# Substitutions in a nanobody directed at a DUF3284 domain-containing protein

The target is a DUF3284 domain-containing protein from *Loigolactobacillus*, modelled with this sequence: MRVEQLLNVPAAFLYHQIIDVELFEIYAHTGQQLTVAQLEGFTYQKQLADDTQAQVTITKNIRNRSYHYQTVTDTNRYEVKYDMLPLEKHKSKIVYEEKIFARAWGQRLLDFISDTFLGGLKRHNFKKMFLQIEKSY

The starting binder is a nanobody of 119 residues: DVQLVESGGGLVQAGGSLRLSCAASGFTGSTNSMYWGRQAPGKGREWVSGILLILNEKAYASSVKGRFTISRDNAKNTLYLQMNNLKPEDTALYYCARRDRDEDTSLYWGQGTQVTVSS

Computed backbone of the complex, before any changes:
């Protein structure tokens, strides 16, 4: 799944809102208070809503530009990518990508089910959330 | 100077209720998250609850879920923790926390307010 959205805010503003949510998520699940610099490569375990055990790894964290992570279960690997593209001083584009890779032969899931706060950014909620973030600017 | 000032703590009987408040001042940026933590004597700081302010999404530690409610008054820039059905194991110094938006998204804690639950 790929969603793109133009917003009348700087890319840095979008990045920091995403980071606040991710730091919240990590603290809620692990009790660890990370800094932004500690995010890339950080790996933690969580239990999904259906009791499936998952491992989350922060795969990319480029200040004001990119935040990517993966979630690995016994059957699937889910990739989520946030990319912020500056267009003007107060205009940017956010690109959201979600991909599912089967770990077992012949198995695929079409939808990513997540019990994280960022996982609550389903495609139909994505644009609404970022419009709310834009209005807070 | 950034400040978080907690209030509303006190002595209460088991099964009672308290409402904690956290007033924030001196922050120059916006934030999307605020938190409550607690520290019992001789123990480390424990996460209690958090709120994502823009989305109004809330999370709770399993030990307090169903008993505690986090909320915020946007007009007053005040964070609340409604604590119901209090137990002696809830006795702790309760802290609020907020991230200030800077390069590291630093987390700031208040001085705390004491909650004591007697049996």
């Amino acid at each position: 799944m790929r969603v793109e959205q133009l917003l009348n805010v700087p890319a840095a503003f979008l990045y920091h809102q995403i980071i606040d949510v991710e730091l919240f998520e990590i603290y809620a699940h692990t009790g660890q208070q990370l800094t932004v610099a500690q995010l890339e490569g950080f790996t933690y375990q969580k239990q999904l809503a259906d009791d499936t055990q998952a491992q989350v790894t922060i795969t990319k964290n480029i200040r004001n530009r990119s935040y990517h992570y993966q979630t690995v279960t016994d059957t699937n690997r889910y990739e989520v990518k946030y990319d912020m593209l500056p267009l003007e001083k107060h205009k940017s584009k956010i690109v959201y990508e979600e991909k599912i890779f089967a770990r077992a032969w012949g198995q695929r899931l079409l939808d990513f089910i997540s019990d994280t706060f960022l996982g609550g950014l389903k495609r139909h909620n994505f644009k609404k959330m970022f419009l709310q973030i834009e209005k807070s600017y | 100077d950034v400040q978080l000032v907690e209030s509303g703590g006190g002595l209460v009987q088991a099964g009672g209720s308290l409402r904690l408040s956290c007033a924030a001042s001196g922050f120059t940026g916006s934030t999307n998250s605020m938190y409550w933590g607690r520290q019992a004597p001789g123990k480390g700081r424990e996460w209690v609850s958090g709120i994502l302010l823009i989305l109004n999404e809330k999370a709770y530690a399993s030990s307090v879920k169903g008993r505690f409610t986090i909320s915020r008054d946007n007009a007053k820039n005040t964070l609340y923790l409604q604590m119901n059905n209090l137990k002696p194991e809830d006795t702790a110094l309760y802290y609020c926390a907020r991230r200030d938006r800077d390069e590291d998204t630093s987390l700031y804690w208040g001085q705390g307010t004491q909650v004591t639950v007697s049996s």

The site is a largely helical surface flanked by loops. Initially, binder Tyr35, Trp47, Leu52 and Ala59 cover a hydrophobic patch formed by target Val21, Phe24, Tyr27 and Ala28. CDR1 also meets target Asp20, while CDR3 reaches target Leu23, Gln33, Val36 and Arg63. Numbering is sequential along each chain and follows no antibody scheme.

All structures are computer-generated, and the effects on binding are predicted from them rather than measured. Each mutant is made from, and compared with, the best design so far, called the current lead.

## Glu103Tyr/Thr105Gly

Glu103Tyr/Thr105Gly makes predicted binding stronger, and this mutant becomes the current lead. In CDR3, position 103 exchanges a salt bridge with target Arg63 for packing against target His16. Thr105 rests on target Leu23 and Val36, whereas glycine only grazes them. Either the new aromatic contact or the flexibility of glycine could underlie the gain.

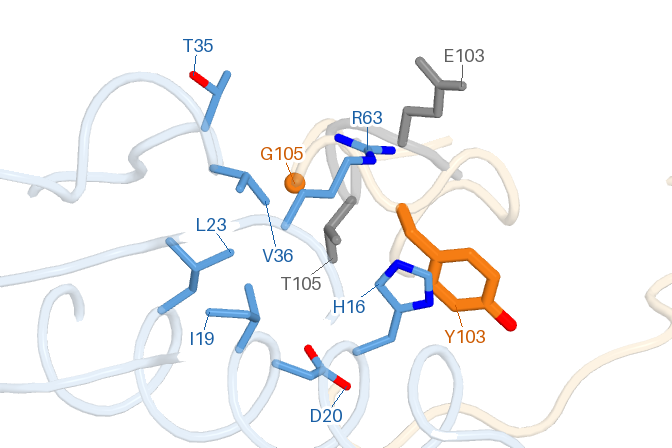
Glu103Tyr/Thr105Gly, with old side chains in gray, new ones in orange and target residues, including His16, Leu23 and Arg63, in blue. Only one of the repeated predictions is pictured each time, with dashes for its possible hydrogen bonds; the discussion ignores those that don't recur across predictions.

## Ile51Val/Leu107His

With Ile51Val/Leu107His, the binder is predicted to grip the target far worse. Ile51 in CDR2 scarcely reaches target Phe24, while Leu107 in CDR3 lies against target Gln33. The mutant cannot be placed reliably, so there are no new contacts to explain the loss.

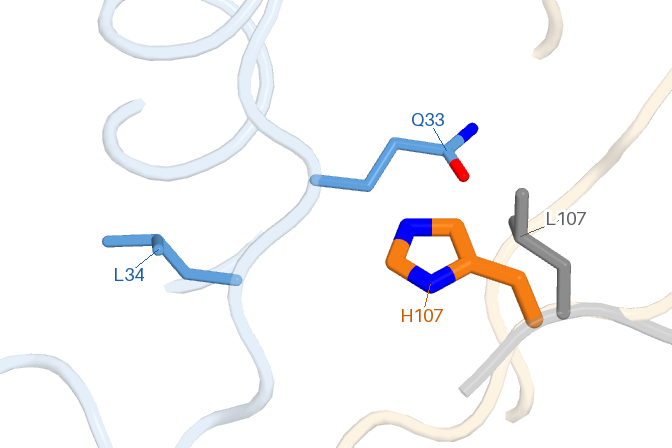
Leu107His beside target Gln33 and Leu34.

## Gly50Leu/Glu57Leu

When introduced into CDR2, Gly50Leu/Glu57Leu impairs modelled binding. Leu50 presses on target Phe24, which glycine hardly contacts, and position 57 moves from target Phe24 to Phe117, shedding a charge close to target Glu25. However, the binder shifts, separating its Leu52 from Phe24 and breaking the backbone hydrogen bond between its Asn32 and target Asp20. Added bulk at position 50 may displace existing contacts.

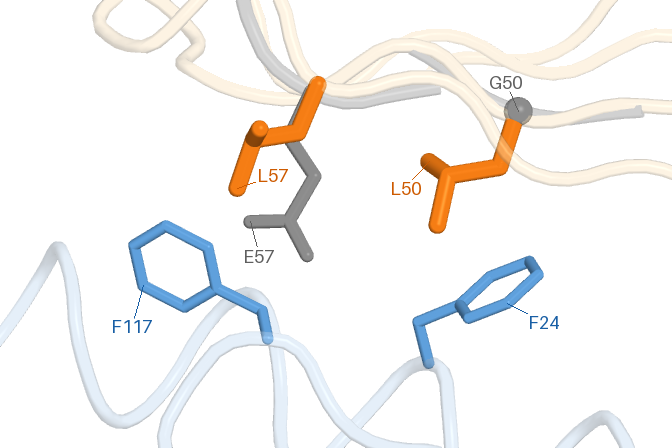
Gly50Leu/Glu57Leu near target Phe24 and Phe117, with the old binder superposed on the new pose.

## Arg99Glu/Tyr103Gln

Computed against the current lead, Arg99Glu/Tyr103Gln is strongly negative for binding. In the lead's CDR3, Arg99 forms a salt bridge with target Asp20 and lies along target Leu23, while Tyr103 meets target His16. No dependable pose emerges for the mutant. Repulsion between Glu99 and Asp20 is a plausible cause, although the aromatic ring is removed at the same time.

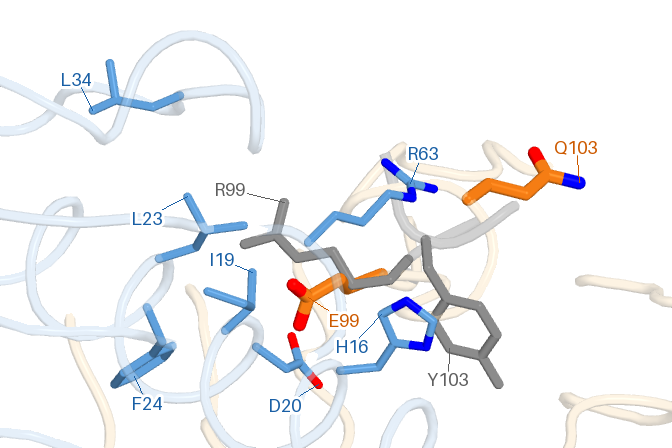
Arg99Glu/Tyr103Gln superposed on the earlier pose, with target His16, Asp20 and Leu23.

## Ile51Val/Arg99Trp

According to the structural model, Ile51Val/Arg99Trp decreases binding. Valine, like isoleucine, only brushes target Phe24. Trp99 preserves the packing against target Leu23 but cannot form the salt bridge with target Asp20, suggesting that hydrophobic contact replaces only part of what arginine supplies.

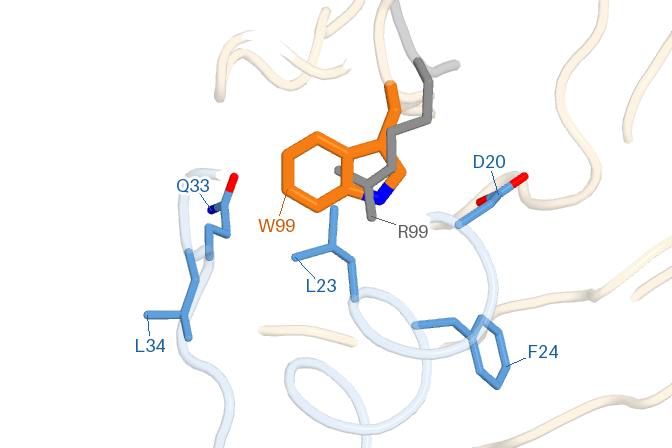
Arg99Trp among target Asp20, Leu23 and Phe24.

## Arg99Tyr/Tyr103Gly

For Arg99Tyr/Tyr103Gly, the predicted result is a loss of binding relative to the current lead. Tyr99 contacts target Leu23 and Gln33 and hydrogen-bonds to the backbone of target Leu34. Gly103 leaves target His16, which binder Arg101 now meets. These new contacts apparently do not compensate for losing the salt bridge to target Asp20 together with the ring at position 103.

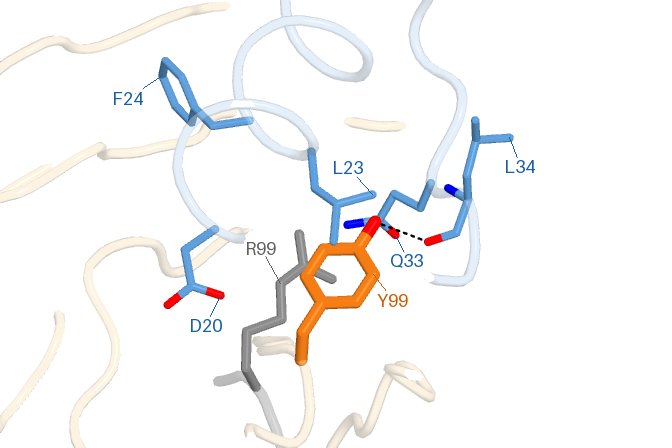
Arg99Tyr with target Asp20, Leu23, Gln33 and Leu34.

## Ser33Asp/Arg99Tyr

Ser33Asp/Arg99Tyr makes computed binding much weaker. Ser33 in the lead's CDR1 holds target Asp20 through both backbone and side-chain hydrogen bonds. The mutant's placement is uncertain, but it would bring a negative charge toward Asp20 while withdrawing the positive charge of Arg99, probably an unfavorable combination.

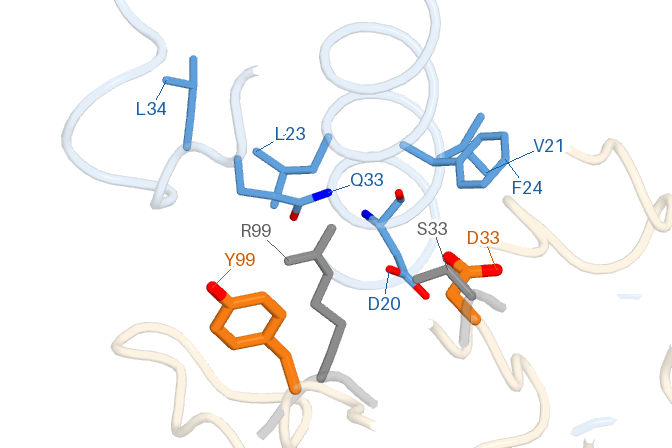
Ser33Asp/Arg99Tyr superposed on the earlier pose, near target Asp20, Val21 and Leu23.

## Leu52Asn/Tyr103Gly

With Leu52Asn/Tyr103Gly, the binder is expected to grip the target about as well as before, and the current lead is retained. In CDR2, Asn52 keeps leucine's contact with target Phe24 and trades that with target Val21 for a hydrogen bond to target Asp20. Meanwhile, binder Asn32 loses its backbone bond to Asp20, and Gly103 only skims target His16. Gains and losses may roughly cancel.

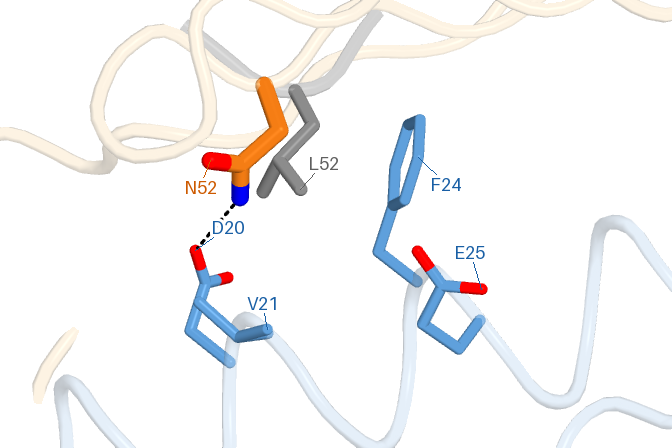
Leu52Asn beside target Asp20, Val21 and Phe24.

## Ser30Leu/Arg101Phe

Introducing Ser30Leu/Arg101Phe improves predicted binding, and both substitutions are carried forward. Arg101 in CDR3 has no stable target contact, whereas Phe101 settles among target His16, Ile19, Asp20, Leu23 and Val36. Binder Asp104 also gains contact with target Thr35. In CDR1, Leu30 gives up serine's hydrogen bond to target Ser136 and makes only marginal contacts. The fit of a nonpolar ring into a partly hydrophobic surface is the likelier source of the gain, though it is not tested alone.

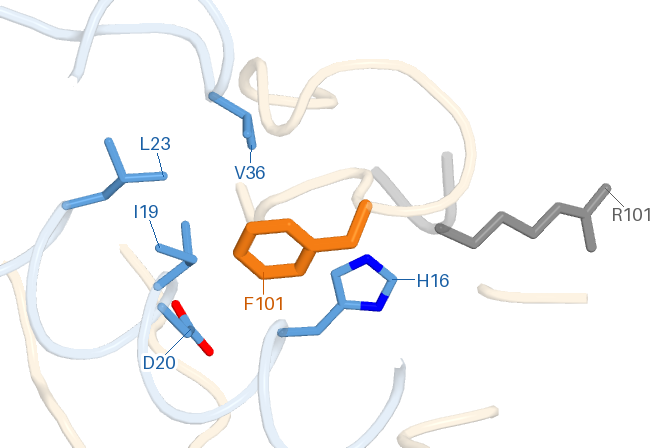
Arg101Phe among target His16, Ile19, Asp20, Leu23 and Val36, with the old binder superposed on the new pose.

## Ala59Val/Phe101Glu

Compared with the current lead, Ala59Val/Phe101Glu is computed to be strongly negative for binding. Glu101 keeps none of the ring's contacts, plausibly because a carboxylate suits neither the nonpolar surface nor nearby target Asp20. Val59 in CDR2 engages target Phe24 more fully than alanine does, but the pose moves. Binder Ser33 loses its backbone bond to Asp20, and binder Tyr35 leaves target Tyr27.

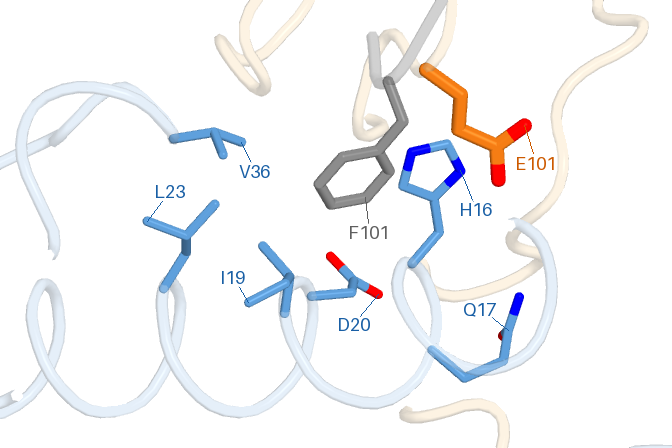
Phe101Glu with target His16, Ile19, Asp20 and Val36.

## Gly29Tyr/Tyr103Glu

In the model, Gly29Tyr/Tyr103Glu increases binding, and this mutant becomes the current lead. Tyr29 extends from CDR1 to target Phe13, where glycine makes no lasting contact. Position 103 returns to glutamate and disengages, giving up a backbone hydrogen bond with target Arg63. Binder Arg99 regains its salt bridge with target Asp20, while binder Phe101 leaves target Leu23. The aromatic pairing and restored salt bridge may both contribute.

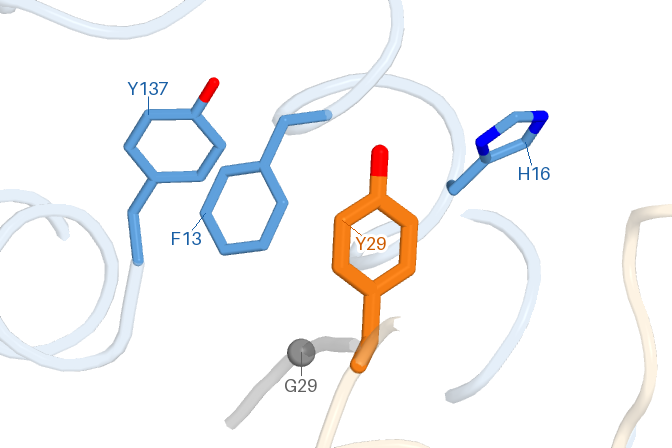
Gly29Tyr near target Phe13, His16 and Tyr137, with the old binder superposed on the new pose.

## Leu30Ser/Asn56Gly

For Leu30Ser/Asn56Gly, predicted binding is on a par with the current lead, which is kept. Neither Leu30 in CDR1 nor Asn56 in CDR2 contacts the target persistently. Ser30 only just reaches target Ser136 and Gly56 stays unengaged, consistent with both positions being peripheral.

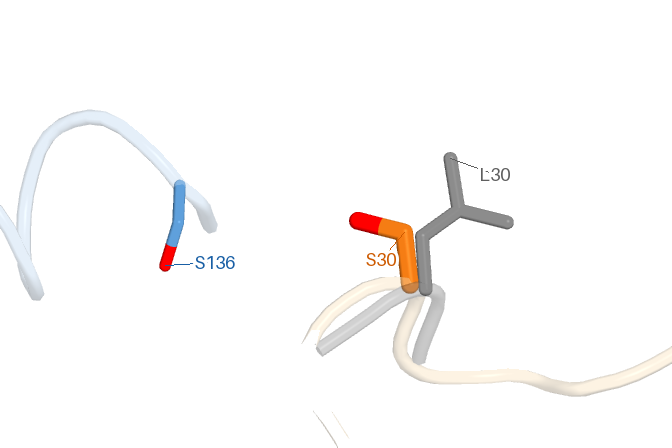
Leu30Ser beside target Ser136.

## Leu52Asp/Ala59Met

Leu52Asp/Ala59Met makes modelled binding weaker. Leu52 lies across target Asp20, Val21 and Phe24. Aspartate retains the Phe24 contact but sets a like charge beside Asp20, and the salt bridge from binder Arg99 disappears. Met59 adds contact with target Ala28. Since uncharged asparagine is tolerated at position 52 in an earlier mutant, repulsion is a more likely explanation than polarity alone.

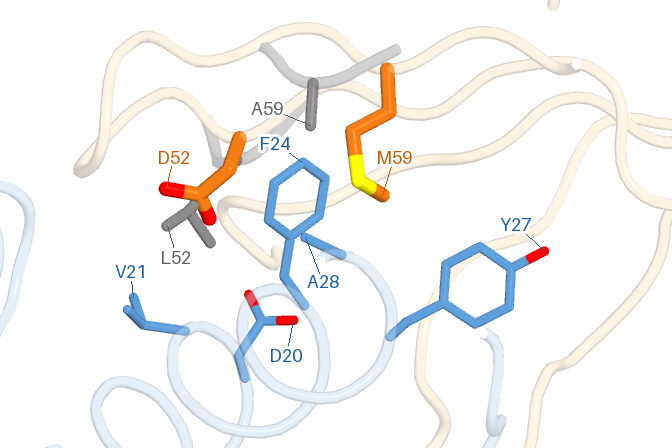
Leu52Asp/Ala59Met with target Asp20, Val21, Phe24 and Ala28.

## Ser33Asp/Asp104Lys

With Ser33Asp/Asp104Lys, the predicted grip on the target is far poorer. In the lead's CDR3, Asp104 rests against target Thr35 and Val36, hydrogen-bonds to the backbone of target Val36 and Ala37, and pairs with target Arg63. Lysine would face that arginine with a like charge, as Asp33 would face target Asp20, serine's hydrogen-bond partner. Either repulsion could explain why no reliable pose is found.

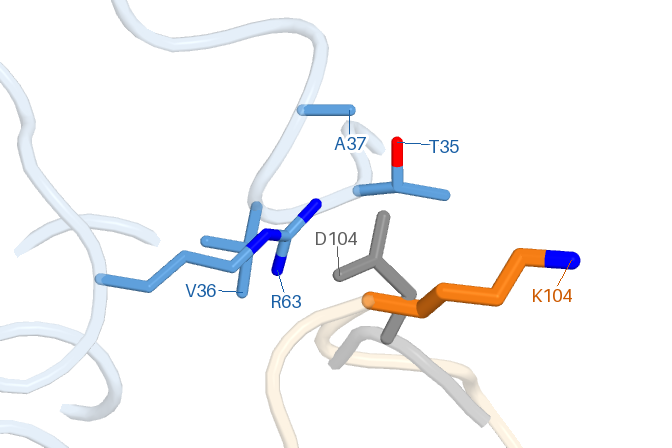
Asp104Lys superposed on the earlier pose, with target Thr35, Val36, Ala37 and Arg63.

## Tyr29Trp/Gly50Leu

When introduced into the current lead, Tyr29Trp/Gly50Leu severely impairs computed binding. The larger Trp29 fails to keep tyrosine's contact with target Phe13, while Leu50 again presses on target Phe24. Binder Thr31 moves onto Phe13 and loses its hydrogen bond to target Gln17, and binder Leu107 leaves target Tyr27. Either enlarged side chain may be too bulky for its position.

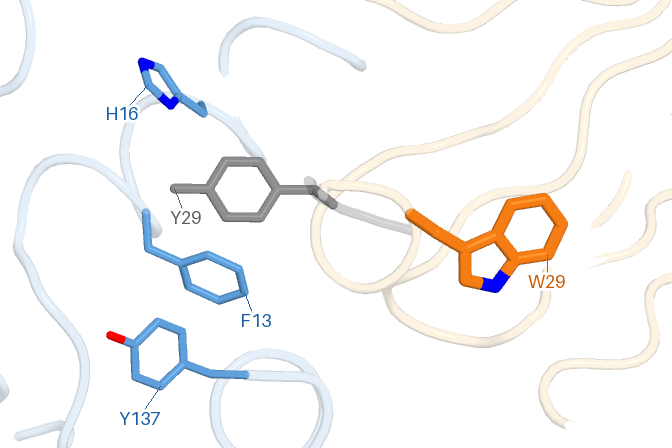
Tyr29Trp with target Phe13, His16 and Tyr137.

## Tyr29Phe/Glu57Thr

Against the current lead, the computed effect of Tyr29Phe/Glu57Thr on binding is negative. Phe29 does not maintain the contact with target Phe13, hinting that tyrosine's hydroxyl matters, although no specific bond accounts for this. Thr57 removes the like charge near target Glu25 and meets target Phe117. Elsewhere, binder Thr31 loses its hydrogen bond to target Gln17, and binder Ser33 its backbone bond to target Asp20.

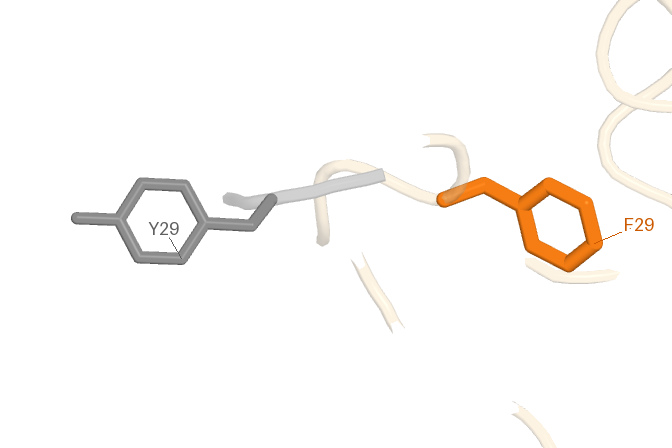
Tyr29Phe, with the old binder superposed on the new pose and no target residue near enough to draw.

## Leu52Thr/Glu57Arg

According to the model, Leu52Thr/Glu57Arg leaves binding essentially unaffected, so the current lead stands. Arg57 turns the like-charge approach to target Glu25 into a salt bridge and also contacts target Phe24. The smaller Thr52 keeps Phe24 but no longer covers target Asp20 and Val21. Better charge pairing may offset reduced packing, or both effects may be small.

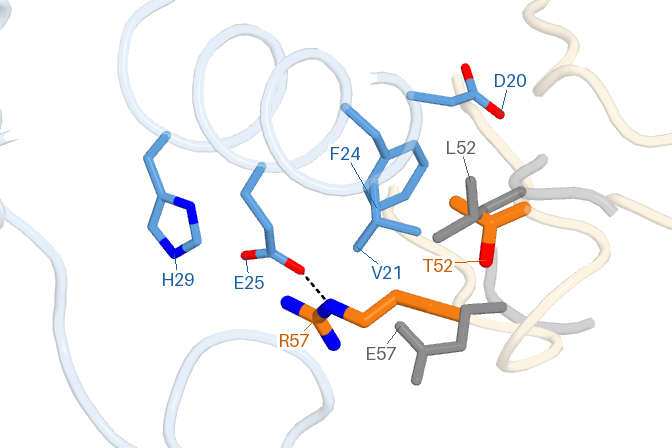
Leu52Thr/Glu57Arg near target Asp20, Val21, Phe24 and Glu25.

## Ser33Asn/Phe101Gln

For Ser33Asn/Phe101Gln, the prediction is a large loss of binding relative to the current lead. Asn33 still hydrogen-bonds to target Asp20 but lacks serine's backbone bond. Gln101 abandons the surface around target Ile19 and Val36 for target Phe13, which binder Tyr29 releases as the pose changes. As with glutamate, a polar side chain appears to be a poor replacement for the ring, though Asn33 may share responsibility.

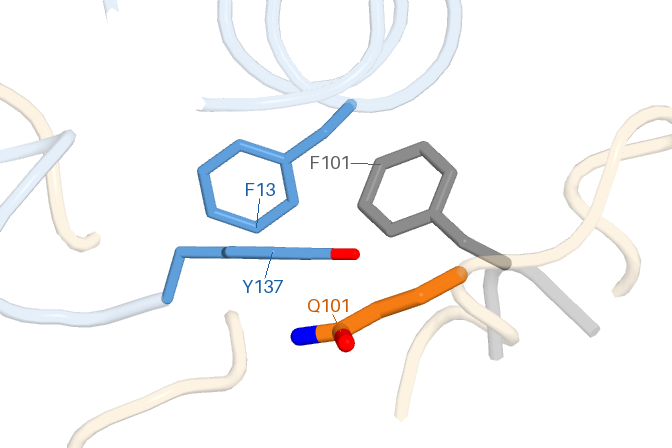
Phe101Gln near target Phe13 and Tyr137, with the old binder superposed on the new pose.

## Gly29Tyr/Ser30Leu/Arg101Phe/Thr105Gly

The best design overall is the lead obtained with Gly29Tyr/Tyr103Glu. Because position 103 has reverted, it differs from the start by Gly29Tyr/Ser30Leu/Arg101Phe/Thr105Gly. Its interface is modelled with confidence, and it is predicted to bind far better than the starting nanobody.

Its sequence is: DVQLVESGGGLVQAGGSLRLSCAASGFTYLTNSMYWGRQAPGKGREWVSGILLILNEKAYASSVKGRFTISRDNAKNTLYLQMNNLKPEDTALYYCARRDFDEDGSLYWGQGTQVTVSS

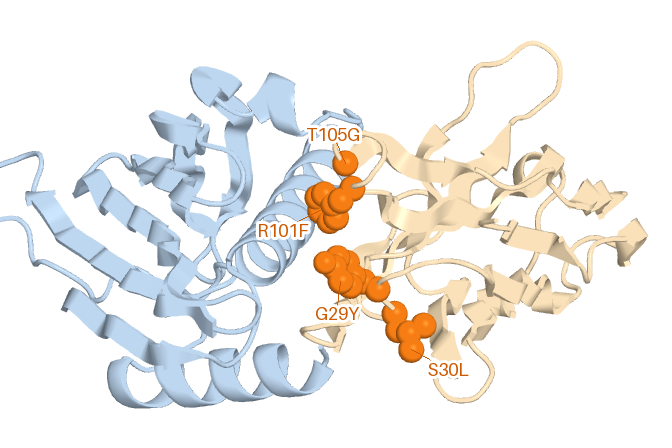
The whole final complex, with the target in pale blue, the binder in pale orange and side chains that differ from the start as orange spheres.

The predictions favor a binder that complements target Asp20 and surrounds it with aromatic and aliphatic packing. On the binder, this means a small hydrogen-bonding serine at 33, a positive arginine at 99, phenylalanine at 101 against target His16, Ile19 and Val36, and tyrosine at 29 against target Phe13. Binder Asp104, next to Gly105, secures the target backbone at Val36 and Ala37 and pairs with target Arg63. Binder Tyr35 and Trp47, which are never varied, cover the patch around target Tyr27.

Binder positions 30, 56 and 103 appear more permissive, and 52 accepts uncharged polar residues in the pairs examined. Because substitutions always come in pairs, these assignments remain inferences. The predictions disfavor acidic residues at binder positions 33, 52, 99 and 101, all near target Asp20, as well as lysine at 104, leucine at 50, aromatic replacements for Arg99, and phenylalanine or tryptophan in place of Tyr29.